Recognizing a mixed hydrophobic and polar surface on an SCP2 domain

A surface that sets hydrophobic side chains among hydroxyls and charges poses a double problem: a binder must cover the greasy groups without leaving their polar neighbours cut off from water and unpaired. The target here, an SCP2 domain-containing protein from Bacillales, presents such a site, largely on helices, and the binder is a nanobody. All structures and binding effects are computed estimates that only experiment could confirm.

Target sequence: MVKTIKEYSLADLMERIEEIFNANPGPLRGFEAVVQYDVYGEDKGTYQHTFKDGKLTIIKGVETTPHCTMQLSYDNFKKFVLGKQSGTMALLTGKVRVVGNISIGLKIESILRRYNIREPF

Starting nanobody: QVQLVESGGGMVQPGGSLRLSCAASGFTFSDYLMSWVRRAPGKGPEWVSSIIQDGSASLYADSVKGRFTISRDNAKNTLYLQMNSLKPEDTALYYCAKIPSPENPGKGDWGQGTQVTVSS

Structure prediction before any mutation:
Amino acid sequence: MVKTIKEYSLADLMERIEEIFNANPGPLRGFEAVVQYDVYGEDKGTYQHTFKDGKLTIIKGVETTPHCTMQLSYDNFKKFVLGKQSGTMALLTGKVRVVGNISIGLKIESILRRYNIREPF
Amino acid sequence: QVQLVESGGGMVQPGGSLRLSCAASGFTFSDYLMSWVRRAPGKGPEWVSSIIQDGSASLYADSVKGRFTISRDNAKNTLYLQMNSLKPEDTALYYCAKIPSPENPGKGDWGQGTQVTVSS
Repeated sequence: MVKTIKEYSLADLMERIEEIFNANPGPLRGFEAVVQYDVYGEDKGTYQHTFKDGKLTIIKGVETTPHCTMQLSYDNFKKFVLGKQSGTMALLTGKVRVVGNISIGLKIESILRRYNIREPF
Repeated sequence: QVQLVESGGGMVQPGGSLRLSCAASGFTFSDYLMSWVRRAPGKGPEWVSSIIQDGSASLYADSVKGRFTISRDNAKNTLYLQMNSLKPEDTALYYCAKIPSPENPGKGDWGQGTQVTVSS
């Protein structure tokens, strides 16, 4: 039975994101940043997304000082990645907190919208 | 004190255009990400568009992409929303929103809104 995105663990979702972005790296061109996700709730962990040289590398933990940190529940992380919740509304309603450069958060959302991260390709 | 004053709403026929303005005061406008949010009758708030501090990047809800354009003039402390090809579904109270900064986390601010009504 094919596993849906709703059934993905946080670790599985992070792997899926890395695969999708690097399989079609065009939207990443010229973008350099380290974005950290502090995820809590039903599944949790801290991950750093490093955008450099036209590709994305995802590491569990903290390796460098991030430019932007998003702090949110796993449920809200899934909604954000799937494009079901705008980052602006999440900030206004307290569903996400951003530390650091909030403009990078908007750029990440813009990049995400260029990918179809939904269930199977 | 933070003030956000929206203007430019009105009644328009489908296919028409309107330009909303938001005059900002009481804070350093250029330091903040700004957004438009709308509330249709009987519905909760819906995000429309956001623009970063220097105006070089913006993002739109799918329902308005290609029809609406957000912009800002930091010298005039004003946020704009150009709305083209308006549809009845765009009828709502439109709010200008100041997004909390990471350095000053806390409340977001928004104004009283300006009414946009699209009907034949």

Numbering runs sequentially along each chain, with no antibody scheme, and swaps always name binder residues. Initially, the binder's framework residues V37, P45 and W47 meet target M89, while binder A97, I99 and W110 meet target L92. Binder L33, I52 and L59 gather around target L106, and binder S50 and Q53 hydrogen-bond to target T88 and S103, respectively. Each mutant is made from and compared with the best design so far, called the reference.

The L33D/P102A mutant, set against the starting design, is a weaker predicted binder. Originally L33 lies against target I102 and L106, and P102 against target V98 to G100. The mutant cannot be placed reliably; a carboxylate beside hydrocarbon is a plausible cost, although the alanine may contribute.

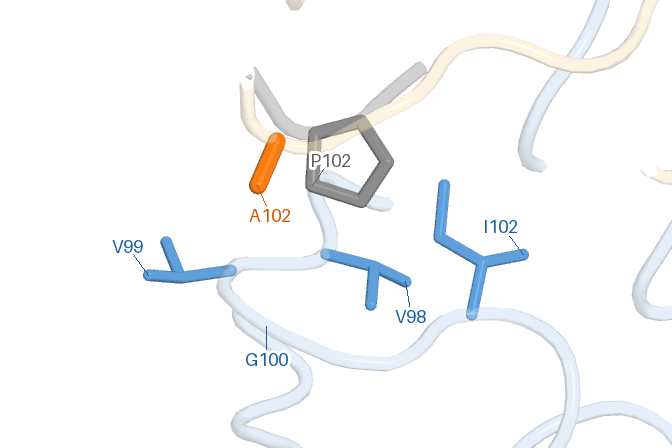
P102A near target V98, V99, G100 and I102, with the old side chain gray, the new one orange and target residues blue. Each close-up shows one of several predicted models, with close polar atoms joined by dashes; the description keeps to bonds found in a majority of the models.

For S35N/A97W, predicted affinity is lower than the reference's. Binder S35 grazes target T88, and A97 rests against target L92. Both swaps add bulk, which may disturb the fit, but the new geometry is too uncertain to tell.

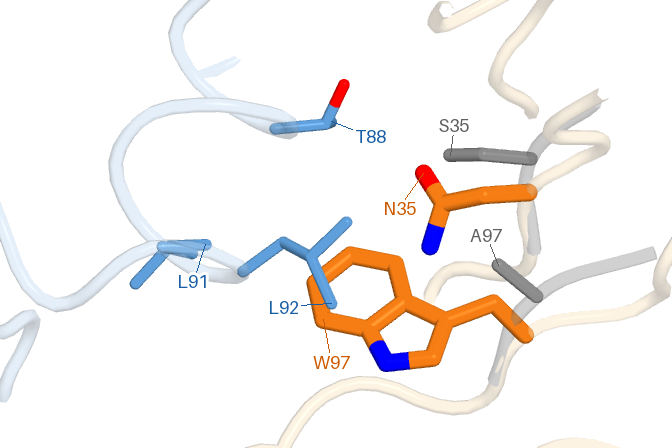
A97W and S35N beside target T88, L91 and L92.

Q53G/L59I/P105L leads to about equal predicted affinity, and the reference stays. Glycine gives up the hydrogen bond to target S103. I59 keeps target L106, E109 and S110 but loses R113, while L105 meets target R97 as proline does. The lost contacts appear dispensable in this combination.

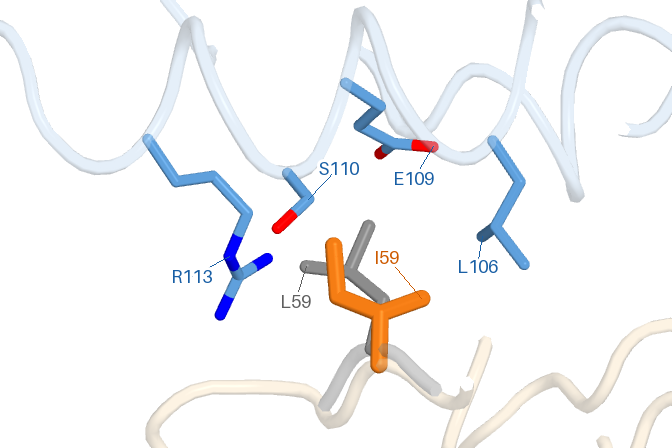
L59I beside target L106, E109, S110 and R113.

With S50M/K98D, the nanobody is expected to bind less avidly. The swaps remove the hydroxyl of S50, a hydrogen-bond partner of target T88, and reverse a charge at the fringe of target L92. No dependable arrangement emerges to show which matters.

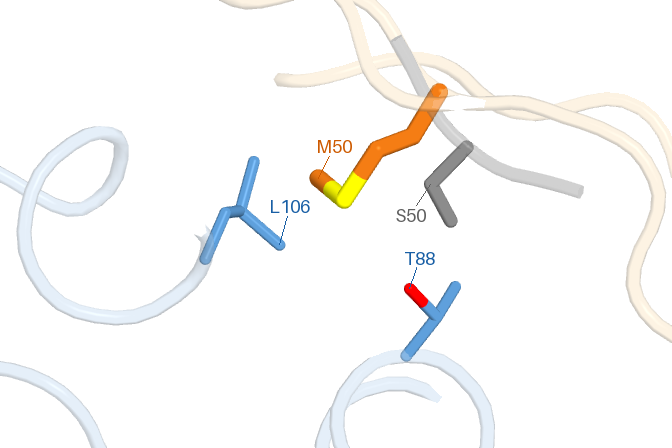
S50M beside target T88 and L106.

Compared with the reference, Q53L/I99Q/P102L is modelled as a weaker binder. Its contacts are unresolved, but the original I99 nestles against target T88, L91 and L92. An amide may suit that largely nonpolar patch poorly, though the other swaps also alter residues that touch the target.

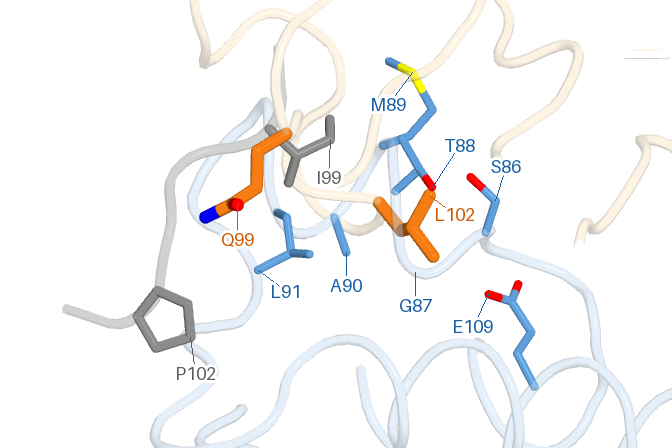
I99Q and P102L overlaid on the reference pose, with target S86 to L91 and E109.

The computed affinity of Q53R/L59D/G108L is lower. In the reference, L59 spans target L106, E109, S110 and R113. Aspartate would offer less hydrocarbon and might repel the glutamate, an inference only, since this triple mutant has no trustworthy placement.

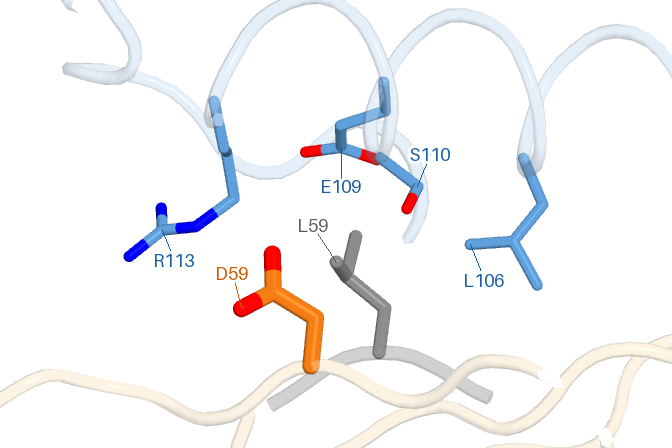
L59D beside target L106, E109, S110 and R113.

S50K/G108F brings a predicted loss of affinity. A long, charged chain replaces the serine bonded to target T88, and a ring replaces a glycine that skims target L92. The binding mode is uncertain, and either buried charge or crowding could be responsible.

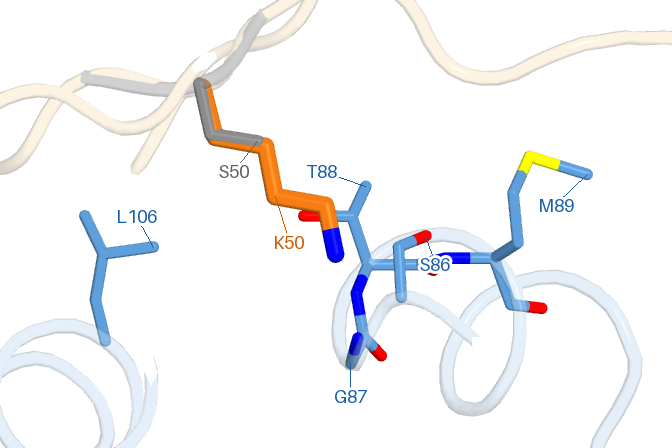
S50K overlaid on the reference pose, with target S86 to M89 and L106.

With L33Y/S50T/I99E, the binder is predicted to hold the target less tightly. The new contacts cannot be read with confidence. Glutamate is a reasonable suspect, because it puts a charge where I99 meets target L91 and L92.

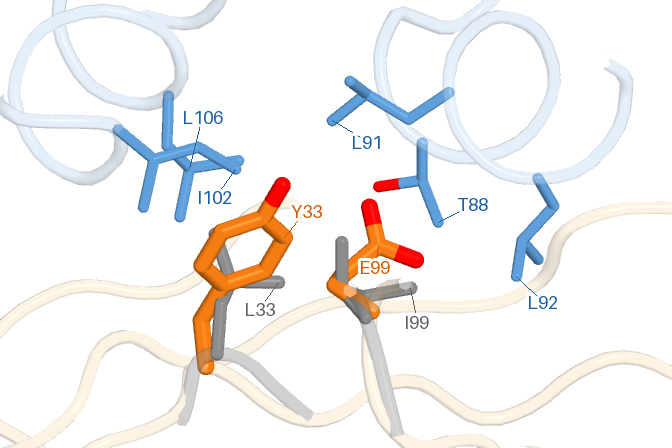
L33Y and I99E overlaid on the reference pose, with target T88, L91, L92, I102 and L106.

L33Y/S50M/P102S, set against the reference, is a roughly equivalent predicted binder and is not carried forward. Y33 retains target I102 and L106 and adds a hydrogen bond to the target's S103 backbone. M50 trades a hydrogen bond with target T88 for packing, and S102 keeps only target V99. Binder Q53 loses its bond, and binder W47 and L59 release target S86 and E109, respectively. Gains and losses may cancel.

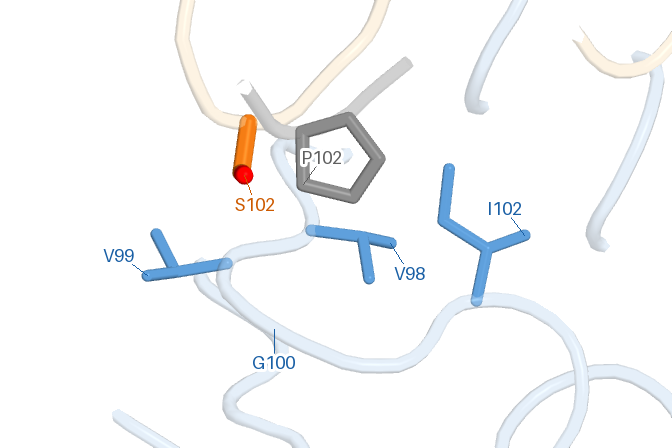
P102S beside target V98, V99, G100 and I102.

For I52L/P102F/P105I, modelled affinity is lower. The reference prolines lie along target R97 to G100, and I52 touches target S103 and L106. Replacing both prolines could loosen the CDR3 loop, but there is no reliable complex to support this.

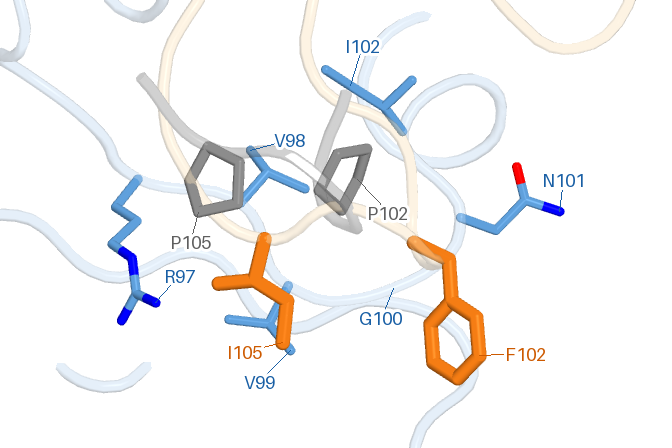
P102F and P105I beside target R97 to I102.

S35T/Q53Y/L59R gives a drop in predicted affinity. Arginine at binder position 59 would sit near target R113, which leucine contacts without any charge. Repulsion is possible, though the mutant's placement is unsettled and the other swaps may share the cost.

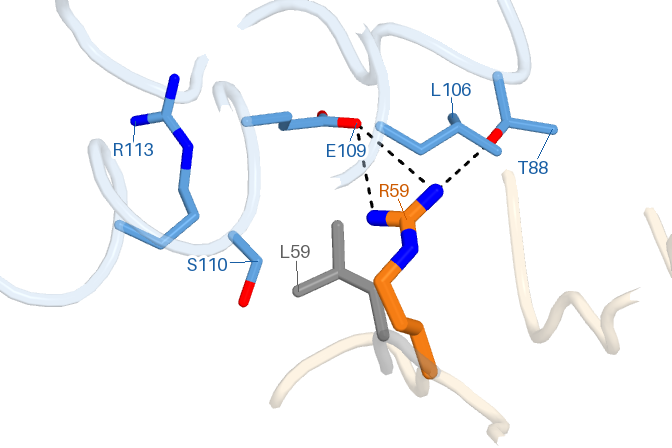
L59R with target T88, L106, E109, S110 and R113.

With S50F/I52W, binding is expected to be less avid. Both original residues touch target L106, and two aromatic rings may be more than that space accepts. Where they would settle remains unclear.

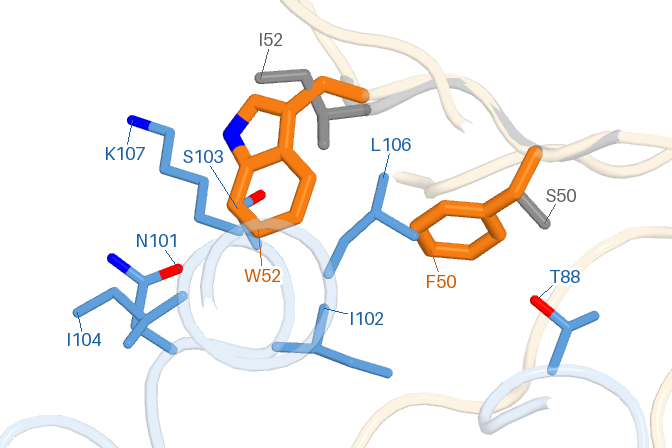
I52W and S50F overlaid on the reference pose, with target residues including T88, S103 and L106.

The S50L/I52L/L59M mutant is computed to bind about as well as the reference, which is retained. L50 leans on target T88 without a hydrogen bond, L52 only brushes target I102 and S103, and M59 keeps just target L106. Binder W47 loses target S86, and Q53 its bond. In possible compensation, the binder's P102 gains a backbone hydrogen bond to target R97, and W110 reaches target M89.

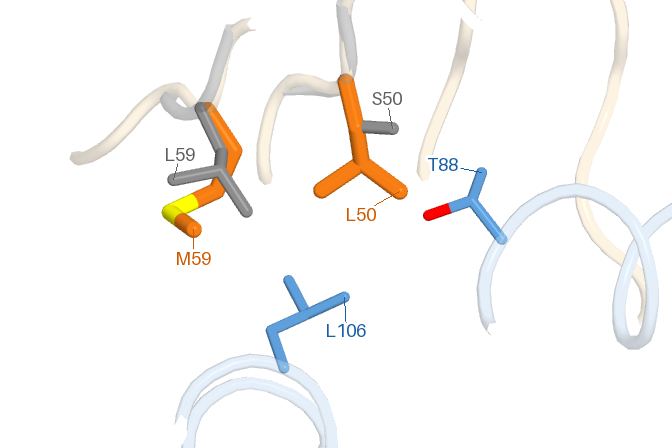
L59M and S50L near target T88 and L106, with the reference overlaid on the mutant's pose.

For I52L/I99Y/P102F, predicted affinity falls below the reference's. Aromatic rings replace compact residues that fit against target L91 and L92 and along target V98 to G100. Crowding is conceivable, but no well-defined complex results.

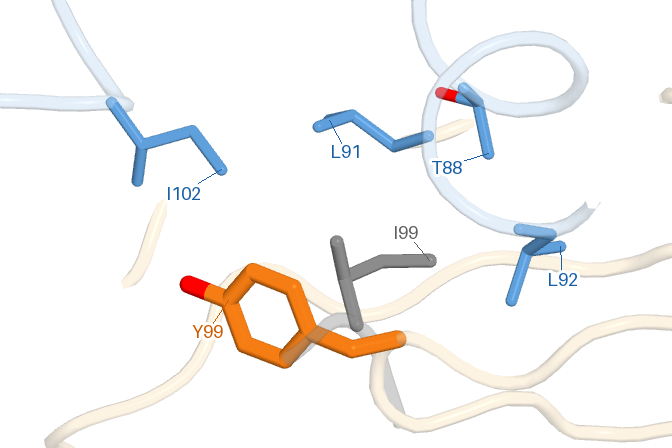
I99Y overlaid on the reference pose, with target T88, L91, L92 and I102.

A57I/K107Y yields a predicted gain in affinity and becomes the reference. Neither original residue has a lasting contact with the target. Now I57 lies against the target's K107, and the binder's Y107 against target T93. The swaps seem to widen the interface, since a lysine's methylenes and a threonine's methyl both offer nonpolar surface, but their contributions cannot be separated.

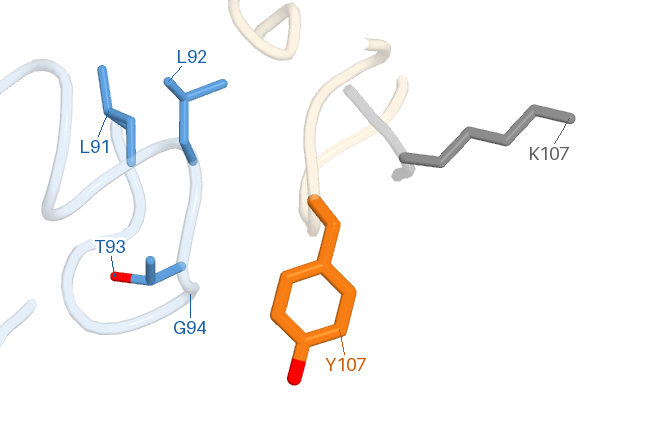
K107Y beside target L91, L92, T93 and G94.

With A97W/P102N/P105Y added, the nanobody is predicted to bind less avidly than this new reference. W97 reaches target T88 as well as L92, N102 meets target G100 where proline makes only glancing contact, and Y105 adds a hydrogen bond to target R97. However, binder I99 loses target T88 and L92. The tryptophan may displace it, so that new contacts come at the expense of better ones.

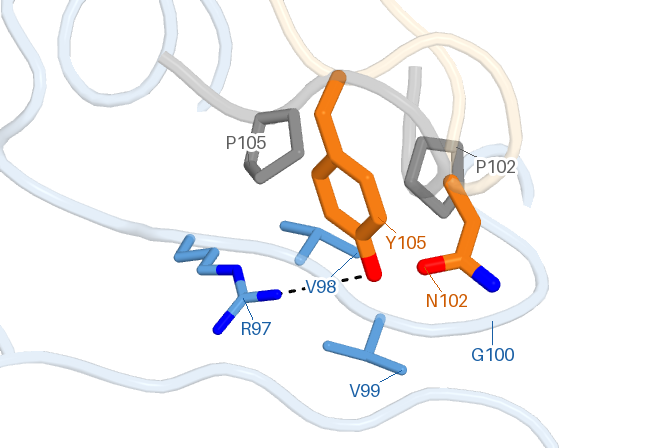
P105Y and P102N beside target R97 to G100.

I51F/I52K/I99Y, set against the reference, is a far weaker predicted binder. It enlarges a residue that scarcely reaches target L106, introduces charge beside that leucine, and replaces the isoleucine lying against target T88, L91 and L92. Without a credible placement, the loss cannot be assigned to any one swap.

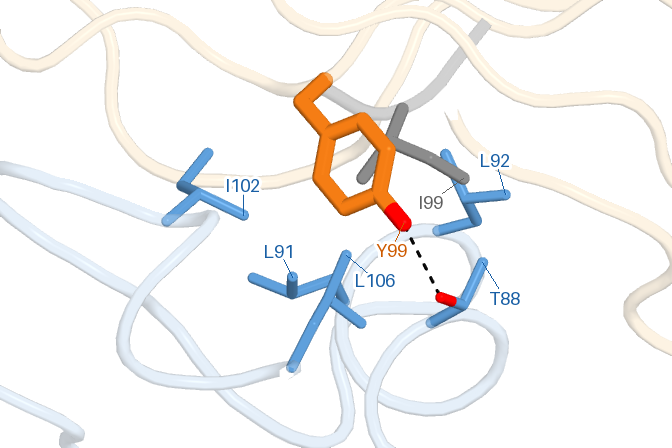
I99Y with target T88, L91, L92, I102 and L106.

For D31N/I52N/G106N, predicted affinity is far higher, and the mutant becomes the reference. Where I52 presses against target S103 and L106, N52 hydrogen-bonds to that serine. Neither N31 nor N106 makes steady contact, although the original G106 grazes target L91. Elsewhere, binder S35 gains a hydrogen bond to target T88, P100 meets target L92 and P102 meets target I102, while W47 gives up its packing against target T88. Pairing an amide with the serine may help reseat the interface, though the other asparagines could act through loop shape.

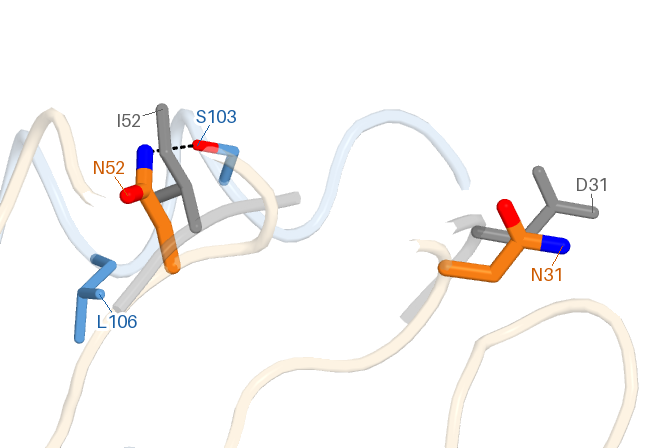
I52N and D31N with target S103 and L106.

The best design overall thus carries D31N/I52N/A57I/G106N/K107Y. It is predicted to bind far better than the starting nanobody, and its interface is modelled with moderate confidence.

Final nanobody: QVQLVESGGGMVQPGGSLRLSCAASGFTFSNYLMSWVRRAPGKGPEWVSSINQDGSISLYADSVKGRFTISRDNAKNTLYLQMNSLKPEDTALYYCAKIPSPENPNYGDWGQGTQVTVSS

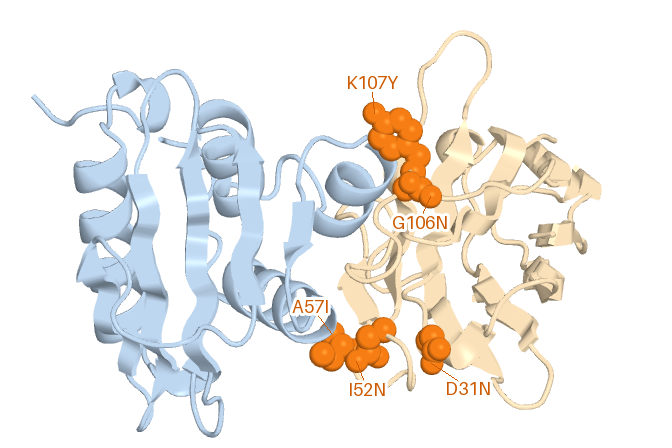
The final complex, with the target pale blue, the binder pale orange and side chains that differ from the start as orange spheres.

The predictions favor a binder that covers this target's hydrophobic residues and supplies neutral partners for its hydroxyls. Binder V37, P45 and W47 cover target M89, and A97, I99, P100 and W110 surround target L92, although the framework positions and P100 are never varied. Binder L33, I57 and L59 cover target L106, and P102 meets target V98 and I102. At the edge, Y107 ends up against target G94. Among the polar groups, binder S35, S50 and W47 hydrogen-bond to target T88, and N52 to target S103.

The favored side chains are therefore small at binder position 97, aliphatic at 57, 59 and 99, aromatic at 107, and polar but uncharged at 35 and 52. Position 50 accepts methionine or leucine in some combinations, and the hydrogen bond from Q53 appears optional. The predictions discourage charge at binder positions 33, 50, 52, 59 and 99, and aromatic bulk at 50, 52, 97, 99 and 102. Because every mutant combines swaps, each of these preferences remains an inference.